A proline stands in a loop of the target, a SnoaL-like polyketide cyclase, its ring offering a small nonpolar surface to a nanobody. Other loops and a stretch of helix complete the site. Every structure and outcome here is predicted by a model, and none has been measured.

The target sequence is MTTPAELAERARQRWNAGDLPGYLELYAEDLRFHGVEPGPMDKAAVAAFYGQFWSAMGAPGRPNPHLEFHQQLTDGDMFACRFVVSGEHHGDFMGVPATGRPYEIGGVTIMRFRGDQVVERWTTADFLGLMVQLGAVPAPAMA

The starting nanobody is QVQLQESGGGLVQAGGSLRLSCAASGNTSIIFIIGWYRQAPGKEREFVAAINYLGSANYADSVKGRFTISRDNAKNTVYLQMNSLKPEDTAVYYCASWFTNYWGQGTQVTVSS

Residues are numbered sequentially along each chain, not by an antibody scheme. Each round makes its swaps in the baseline, the best nanobody so far.

Can you tell whether swapping tyrosine 53 to phenylalanine affects binding? It doesn't appear to in the prediction, so the baseline stays. In CDR2, Tyr53 rests against the target's Ala136 and Val137, while phenylalanine only grazes Ala136. The lighter contact has no clear cost, and the hydroxyl seems dispensable.

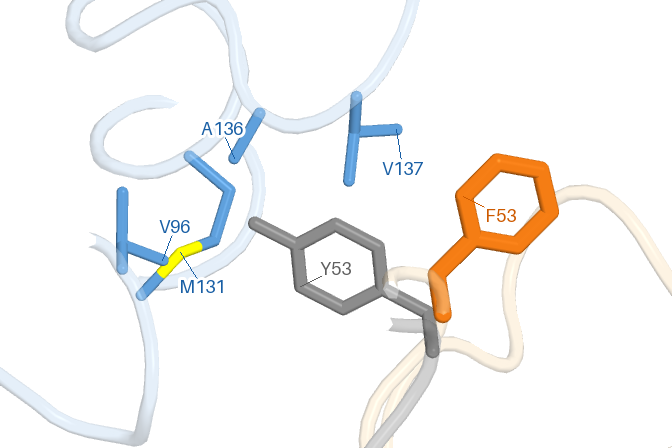
Tyrosine 53 to phenylalanine near the target's Ala136 and Val137, with the old side chain gray, the new one orange and target residues blue. The close-ups each come from a single predicted structure, whose polar contacts are dashed; a bond that most other predictions lack is treated as absent in the text.

Would I regret ordering leucine 54 to asparagine with tryptophan 98 to serine? Probably: predicted binding gets worse, and the pair is dropped. Trp98 in CDR3 spreads across the target's Val36, Glu37, Pro38 and Met94, while Leu54 in CDR2 brushes its Gly95 and Val96. The variant cannot be placed reliably. Losing the broad indole ring is a plausible cause, but both swaps remove nonpolar surface.

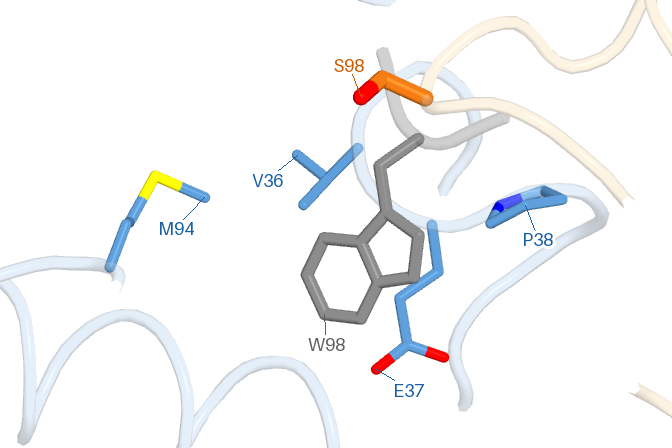
Tryptophan 98 to serine, overlaid on the earlier pose, beside the target's Val36, Glu37, Pro38 and Met94.

Does serine 29 to aspartate, together with asparagine 101 to aspartate, weaken binding? No, it is predicted to strengthen it, and this becomes the baseline. In CDR1, Ser29 skims the target's Leu128, whereas Asp29 makes no lasting contact. In CDR3, Asp101 keeps the hydrogen bond that Asn101 makes to the target's Gly39 backbone. These contacts explain no gain, and neither swap can take the credit alone.

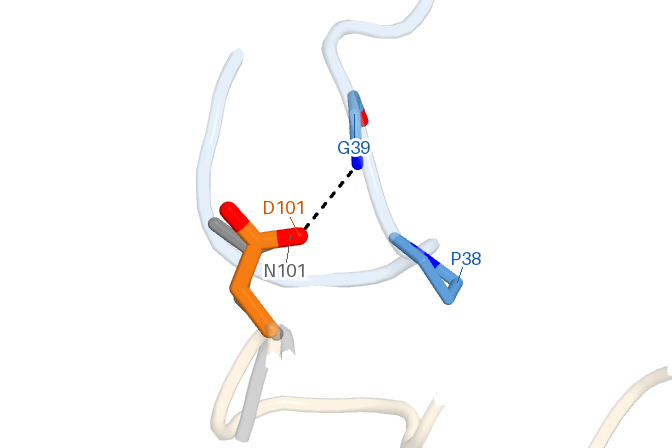
Asparagine 101 to aspartate beside the target's Pro38 and Gly39.

How do aspartate 29 to threonine and leucine 54 to lysine together affect affinity? Predicted affinity falls sharply, and the baseline stands. Asp29 has no stable contact to lose, but Leu54 now lies against the target's Ala136. The variant has no dependable pose. A charged lysine may suit that nonpolar spot poorly, though the threonine could also contribute.

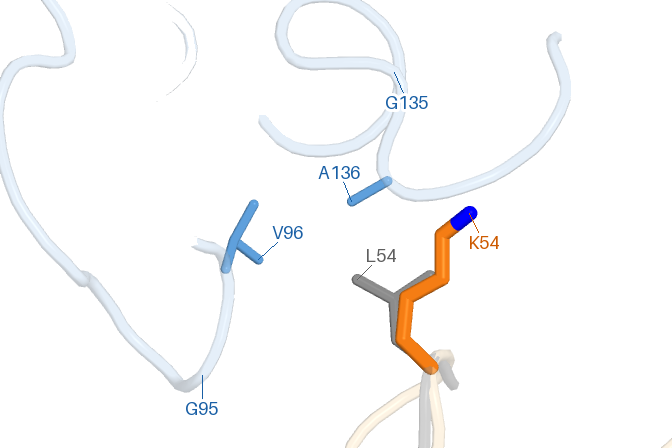
Leucine 54 to lysine, overlaid on the earlier pose, near the target's Gly95, Val96 and Ala136.

Do aspartate 29 to tyrosine and aspartate 101 to asparagine make a difference? They seem to: modelled binding improves, and both are carried forward. Tyr29 settles against Leu128 in the target's helix, where aspartate had no hold, and Asn101 retains the bond to the target's Gly39. This design differs from the start only by Tyr29, which suggests that an aromatic ring covers the leucine more usefully than the original serine.

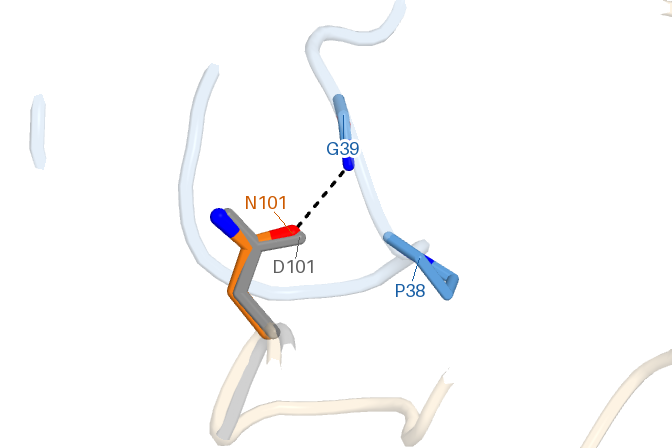
Aspartate 101 to asparagine beside the target's Pro38 and Gly39.

Is phenylalanine 99 to valine an order I'd regret? Probably, since predicted binding is far worse, and the swap is discarded. Phe99 in CDR3 forms a backbone-to-backbone hydrogen bond with the target's Val36 and presses its ring against Val36, Met94 and Phe127. With valine, no convincing pose emerges. Valine has the same backbone groups, so the likely problem is a side chain too short to fill this hydrophobic space.

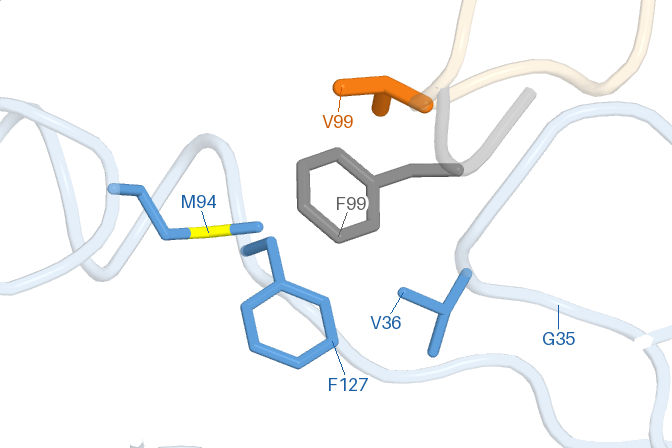
Phenylalanine 99 to valine, overlaid on the earlier pose, among the target's Val36, Met94 and Phe127.

Does isoleucine 30 to valine weaken binding? No, computed binding looks about the same, and the baseline keeps isoleucine. Ile30 in CDR1 meets the target's Leu128, Val137 and Pro138, while valine holds only Val137. The nanobody's Ser56 also loses touch with the target's Gly95. A slightly smaller nonpolar side chain is apparently enough here.

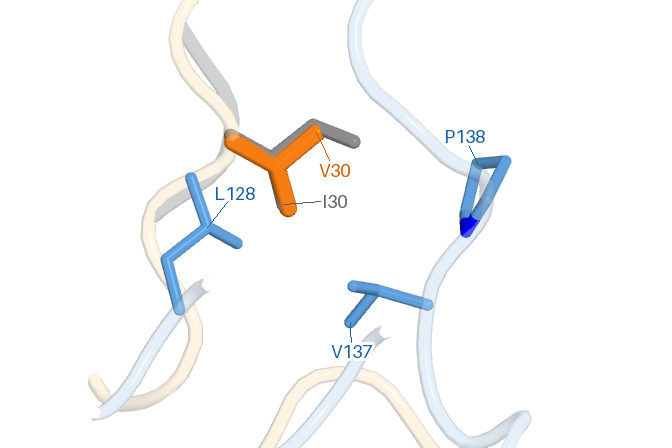
Isoleucine 30 to valine near the target's Leu128, Val137 and Pro138.

What happens to affinity with tryptophan 98 to phenylalanine plus phenylalanine 99 to tyrosine? It drops steeply in the prediction, and neither swap is kept. The original CDR3 pair covers the target's Val36 through Pro38, Met94 and Phe127, but the new pair yields no trustworthy pose. A smaller ring at 98 may cover too little, or a hydroxyl at 99 may sit badly among nonpolar neighbors. Staying aromatic is not enough for this pair.

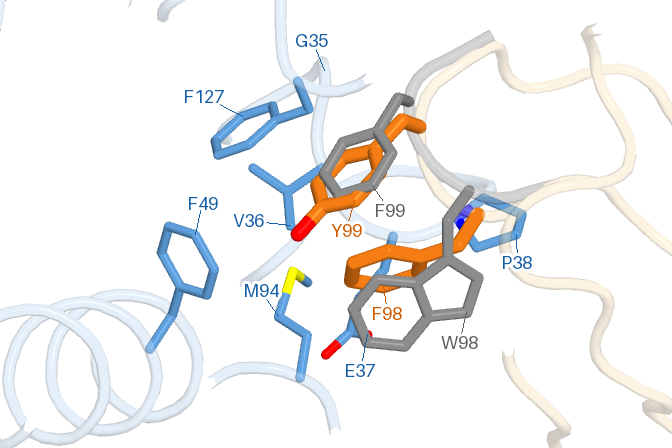
Tryptophan 98 to phenylalanine and phenylalanine 99 to tyrosine, overlaid on the earlier pose, near the target's Val36, Pro38, Met94 and Phe127.

Can you tell whether tyrosine 53 to methionine affects binding? It seems to: predicted binding weakens greatly, so tyrosine stays. Tyr53 now lies against the target's Val137 and Pro138, and methionine keeps only Val137. In CDR1, Ile30 loses the target's Val137 and Pro138, and Phe32 loses its Val96, although Tyr29 picks up its Pro140. The flat ring may help brace the neighboring loop in a way a flexible chain cannot.

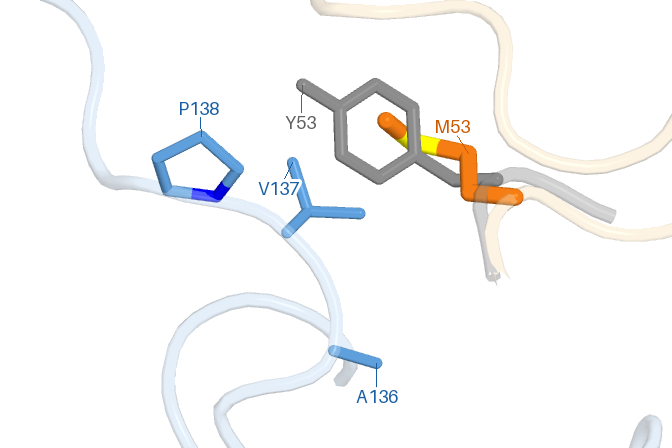
Tyrosine 53 to methionine beside the target's Ala136, Val137 and Pro138.

Would I be sorry to have ordered tyrosine 53 to valine? Probably: the model expects much poorer binding, and the baseline is unchanged. Valine also keeps the target's Val137 and loses its Pro138, while the nanobody's Ile30 again parts from Val137. With phenylalanine tolerated earlier and both methionine and valine costly, this position appears to need an aromatic ring.

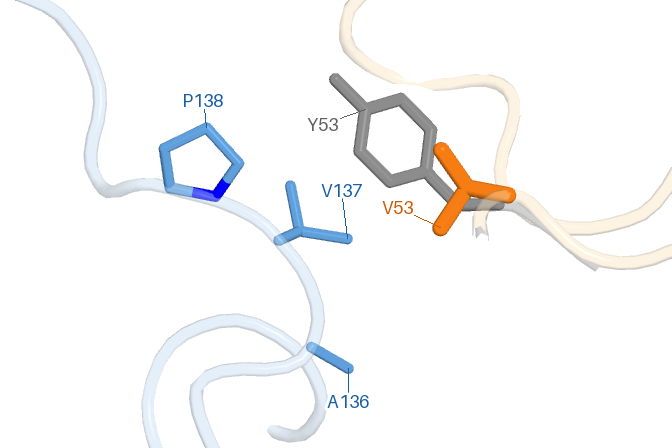
Tyrosine 53 to valine beside the target's Ala136, Val137 and Pro138.

Does asparagine 52 to glycine, paired with alanine 96 to aspartate, weaken binding? Yes, severely in the prediction, and the pair is set aside. Asn52 in CDR2 hydrogen-bonds to the target's Met94 backbone, and Ala96 in CDR3 sits against the target's Pro38. The variant's placement is uncertain. Glycine removes the bonding side chain and aspartate brings charge to a nonpolar contact, so either could be responsible.

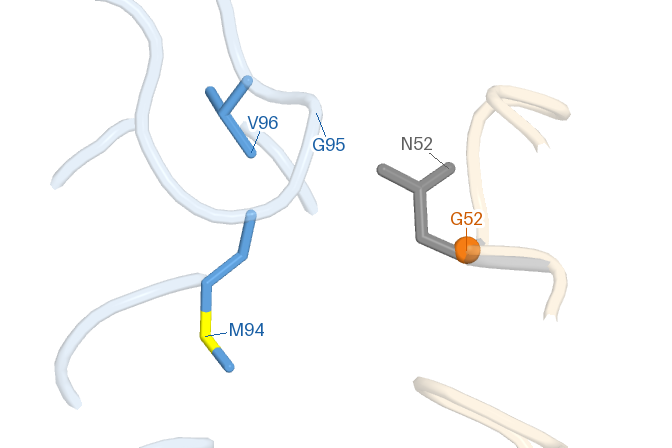
Asparagine 52 to glycine, overlaid on the earlier pose, by the target's Met94, Gly95 and Val96.

What do phenylalanine 32 to tryptophan and alanine 96 to isoleucine do to affinity? Computed affinity decreases greatly, and the baseline holds. Phe32 in CDR1 nestles among the target's Val96, Met131 and Val137, while the nanobody's Ala96 meets the target's Pro38. No reliable pose is found with the larger residues. Both remain nonpolar, so crowding at one or both positions is a reasonable guess.

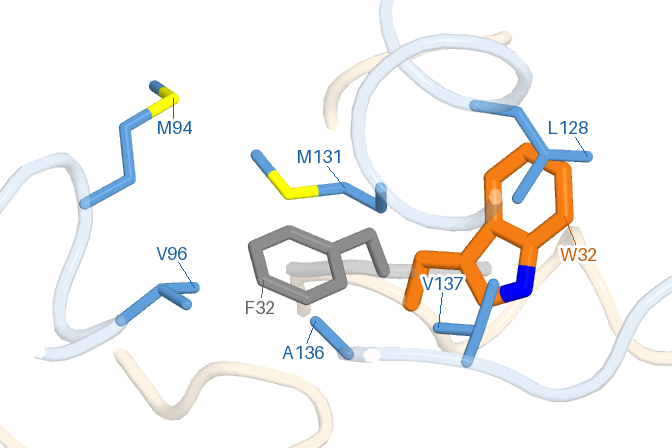
Phenylalanine 32 to tryptophan, overlaid on the earlier pose, among the target's Val96, Met131 and Val137.

Does binding respond to isoleucine 34 to methionine with tyrosine 53 to arginine? It seems to: predicted binding is much weaker, and both are dropped. Ile34 in CDR1 has no regular target contact, whereas Tyr53 covers the target's Val137 and Pro138. The model cannot settle on a pose. Trading that ring for a flexible, charged chain fits the earlier losses at 53, though Met34 might also disturb the nanobody itself.

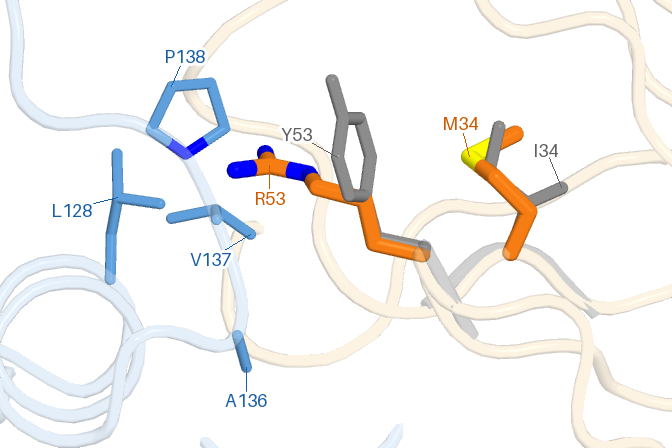
Isoleucine 34 to methionine and tyrosine 53 to arginine, overlaid on the earlier pose, with the target's Ala136, Val137 and Pro138.

Is leucine 54 to alanine something I'd regret ordering? Probably, as modelled binding gets far worse, and leucine stays. Leu54 spans the target's Val96 and Ala136, and the alanine variant has no credible pose. This swap stands alone, so the position itself matters. A sizable nonpolar side chain seems necessary to bridge the two target loops, consistent with the asparagine and lysine rounds.

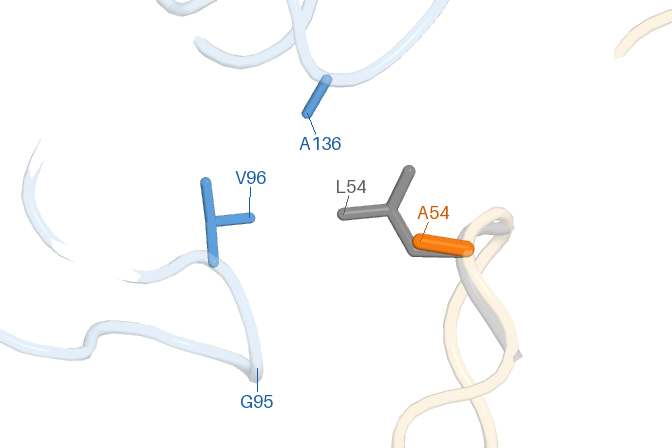
Leucine 54 to alanine near the target's Gly95, Val96 and Ala136.

Does asparagine 101 to glutamate weaken binding? No, predicted binding strengthens, and Glu101 joins the baseline. Like asparagine and aspartate, glutamate hydrogen-bonds to the target's Gly39 backbone, but it also leans on the target's Pro38. Its extra methylene probably lets it touch the proline ring while holding the bond.

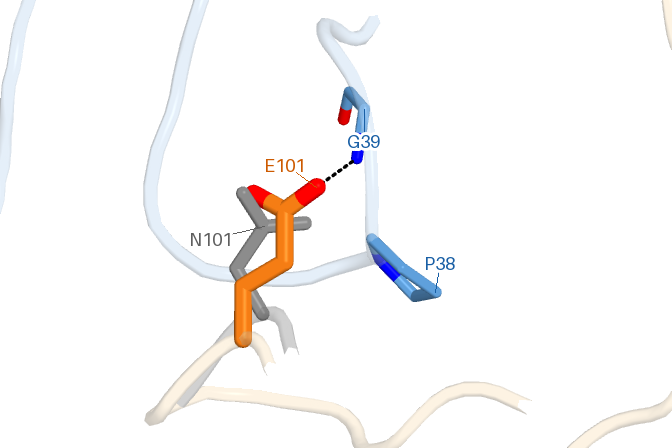
Asparagine 101 to glutamate beside the target's Pro38 and Gly39.

What is the effect of asparagine 58 to glutamate on affinity? Predicted affinity increases, and the swap is carried forward. Neither residue at this CDR2 position keeps in touch with the target, and the nanobody's Ile30 even loses its contact with the target's Leu128. The contacts leave this gain unexplained.

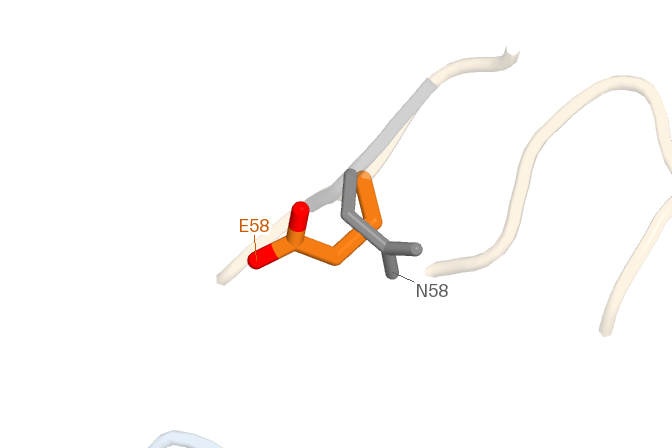
Asparagine 58 to glutamate, with no target residue near enough to be drawn.

Can you tell whether isoleucine 30 to serine with glutamate 101 to asparagine affects binding? It seems to: predicted binding weakens, and the baseline remains. Ser30 gives up isoleucine's hold on the target's Val137 and Pro138 and merely grazes its Leu128. Asn101 keeps the bond to the target's Gly39 but loses its Pro38. Undoing the glutamate gain probably accounts for some of the loss, so serine's share is unclear.

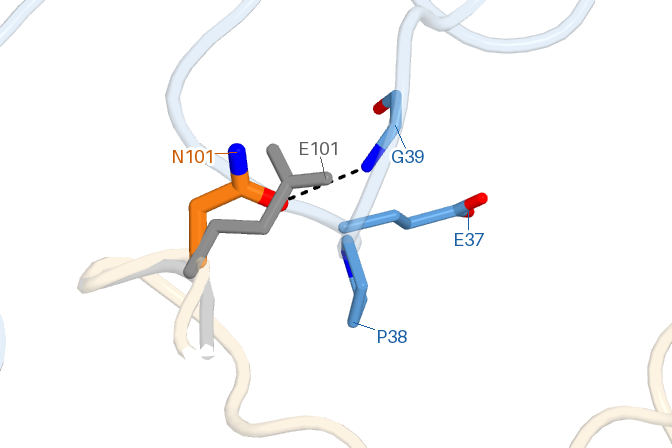
Glutamate 101 to asparagine beside the target's Glu37, Pro38 and Gly39.

The best design overall carries serine 29 to tyrosine, asparagine 58 to glutamate and asparagine 101 to glutamate. It is predicted to bind far better than the start, with a confidently modelled interface.

Its sequence is QVQLQESGGGLVQAGGSLRLSCAASGNTYIIFIIGWYRQAPGKEREFVAAINYLGSAEYADSVKGRFTISRDNAKNTVYLQMNSLKPEDTAVYYCASWFTEYWGQGTQVTVSS

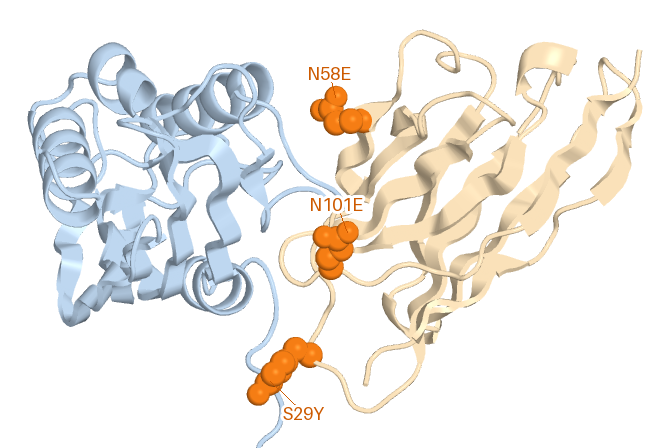
The whole final complex, with the target pale blue, the nanobody pale orange and the side chains that differ from the start as orange spheres.

Against this target, the predictions favor closely fitted nonpolar surfaces, supported by hydrogen bonds to the target's backbone. The nanobody's Trp98 and Phe99 cover the target's Val36 loop and Met94, with Phe99 also reaching Phe127. The target's Pro38 is surrounded by the nanobody's Trp98, small Ala96, framework Tyr37 and Trp103, and Glu101, which also bonds to the target's Gly39. The nanobody's Ile33 rests on the target's Met94, and Asn52 bonds to that residue's backbone.

Across the target's Val96, Leu128, Met131 and Ala136 through Pro138, the predictions favor a binder with tyrosine at 29, isoleucine or valine at 30, phenylalanine at 32, an aromatic ring at 53 and leucine at 54. Glutamate at 58 is favored for no evident structural reason. The clearest things to avoid are shrinking the binder's side chain at 54 or 99 and losing the ring at 53. Paired swaps also caution, less conclusively, against shrinking 98, removing Asn52, enlarging 32 or 96, and putting charge into the nonpolar contacts at 53, 54 or 96.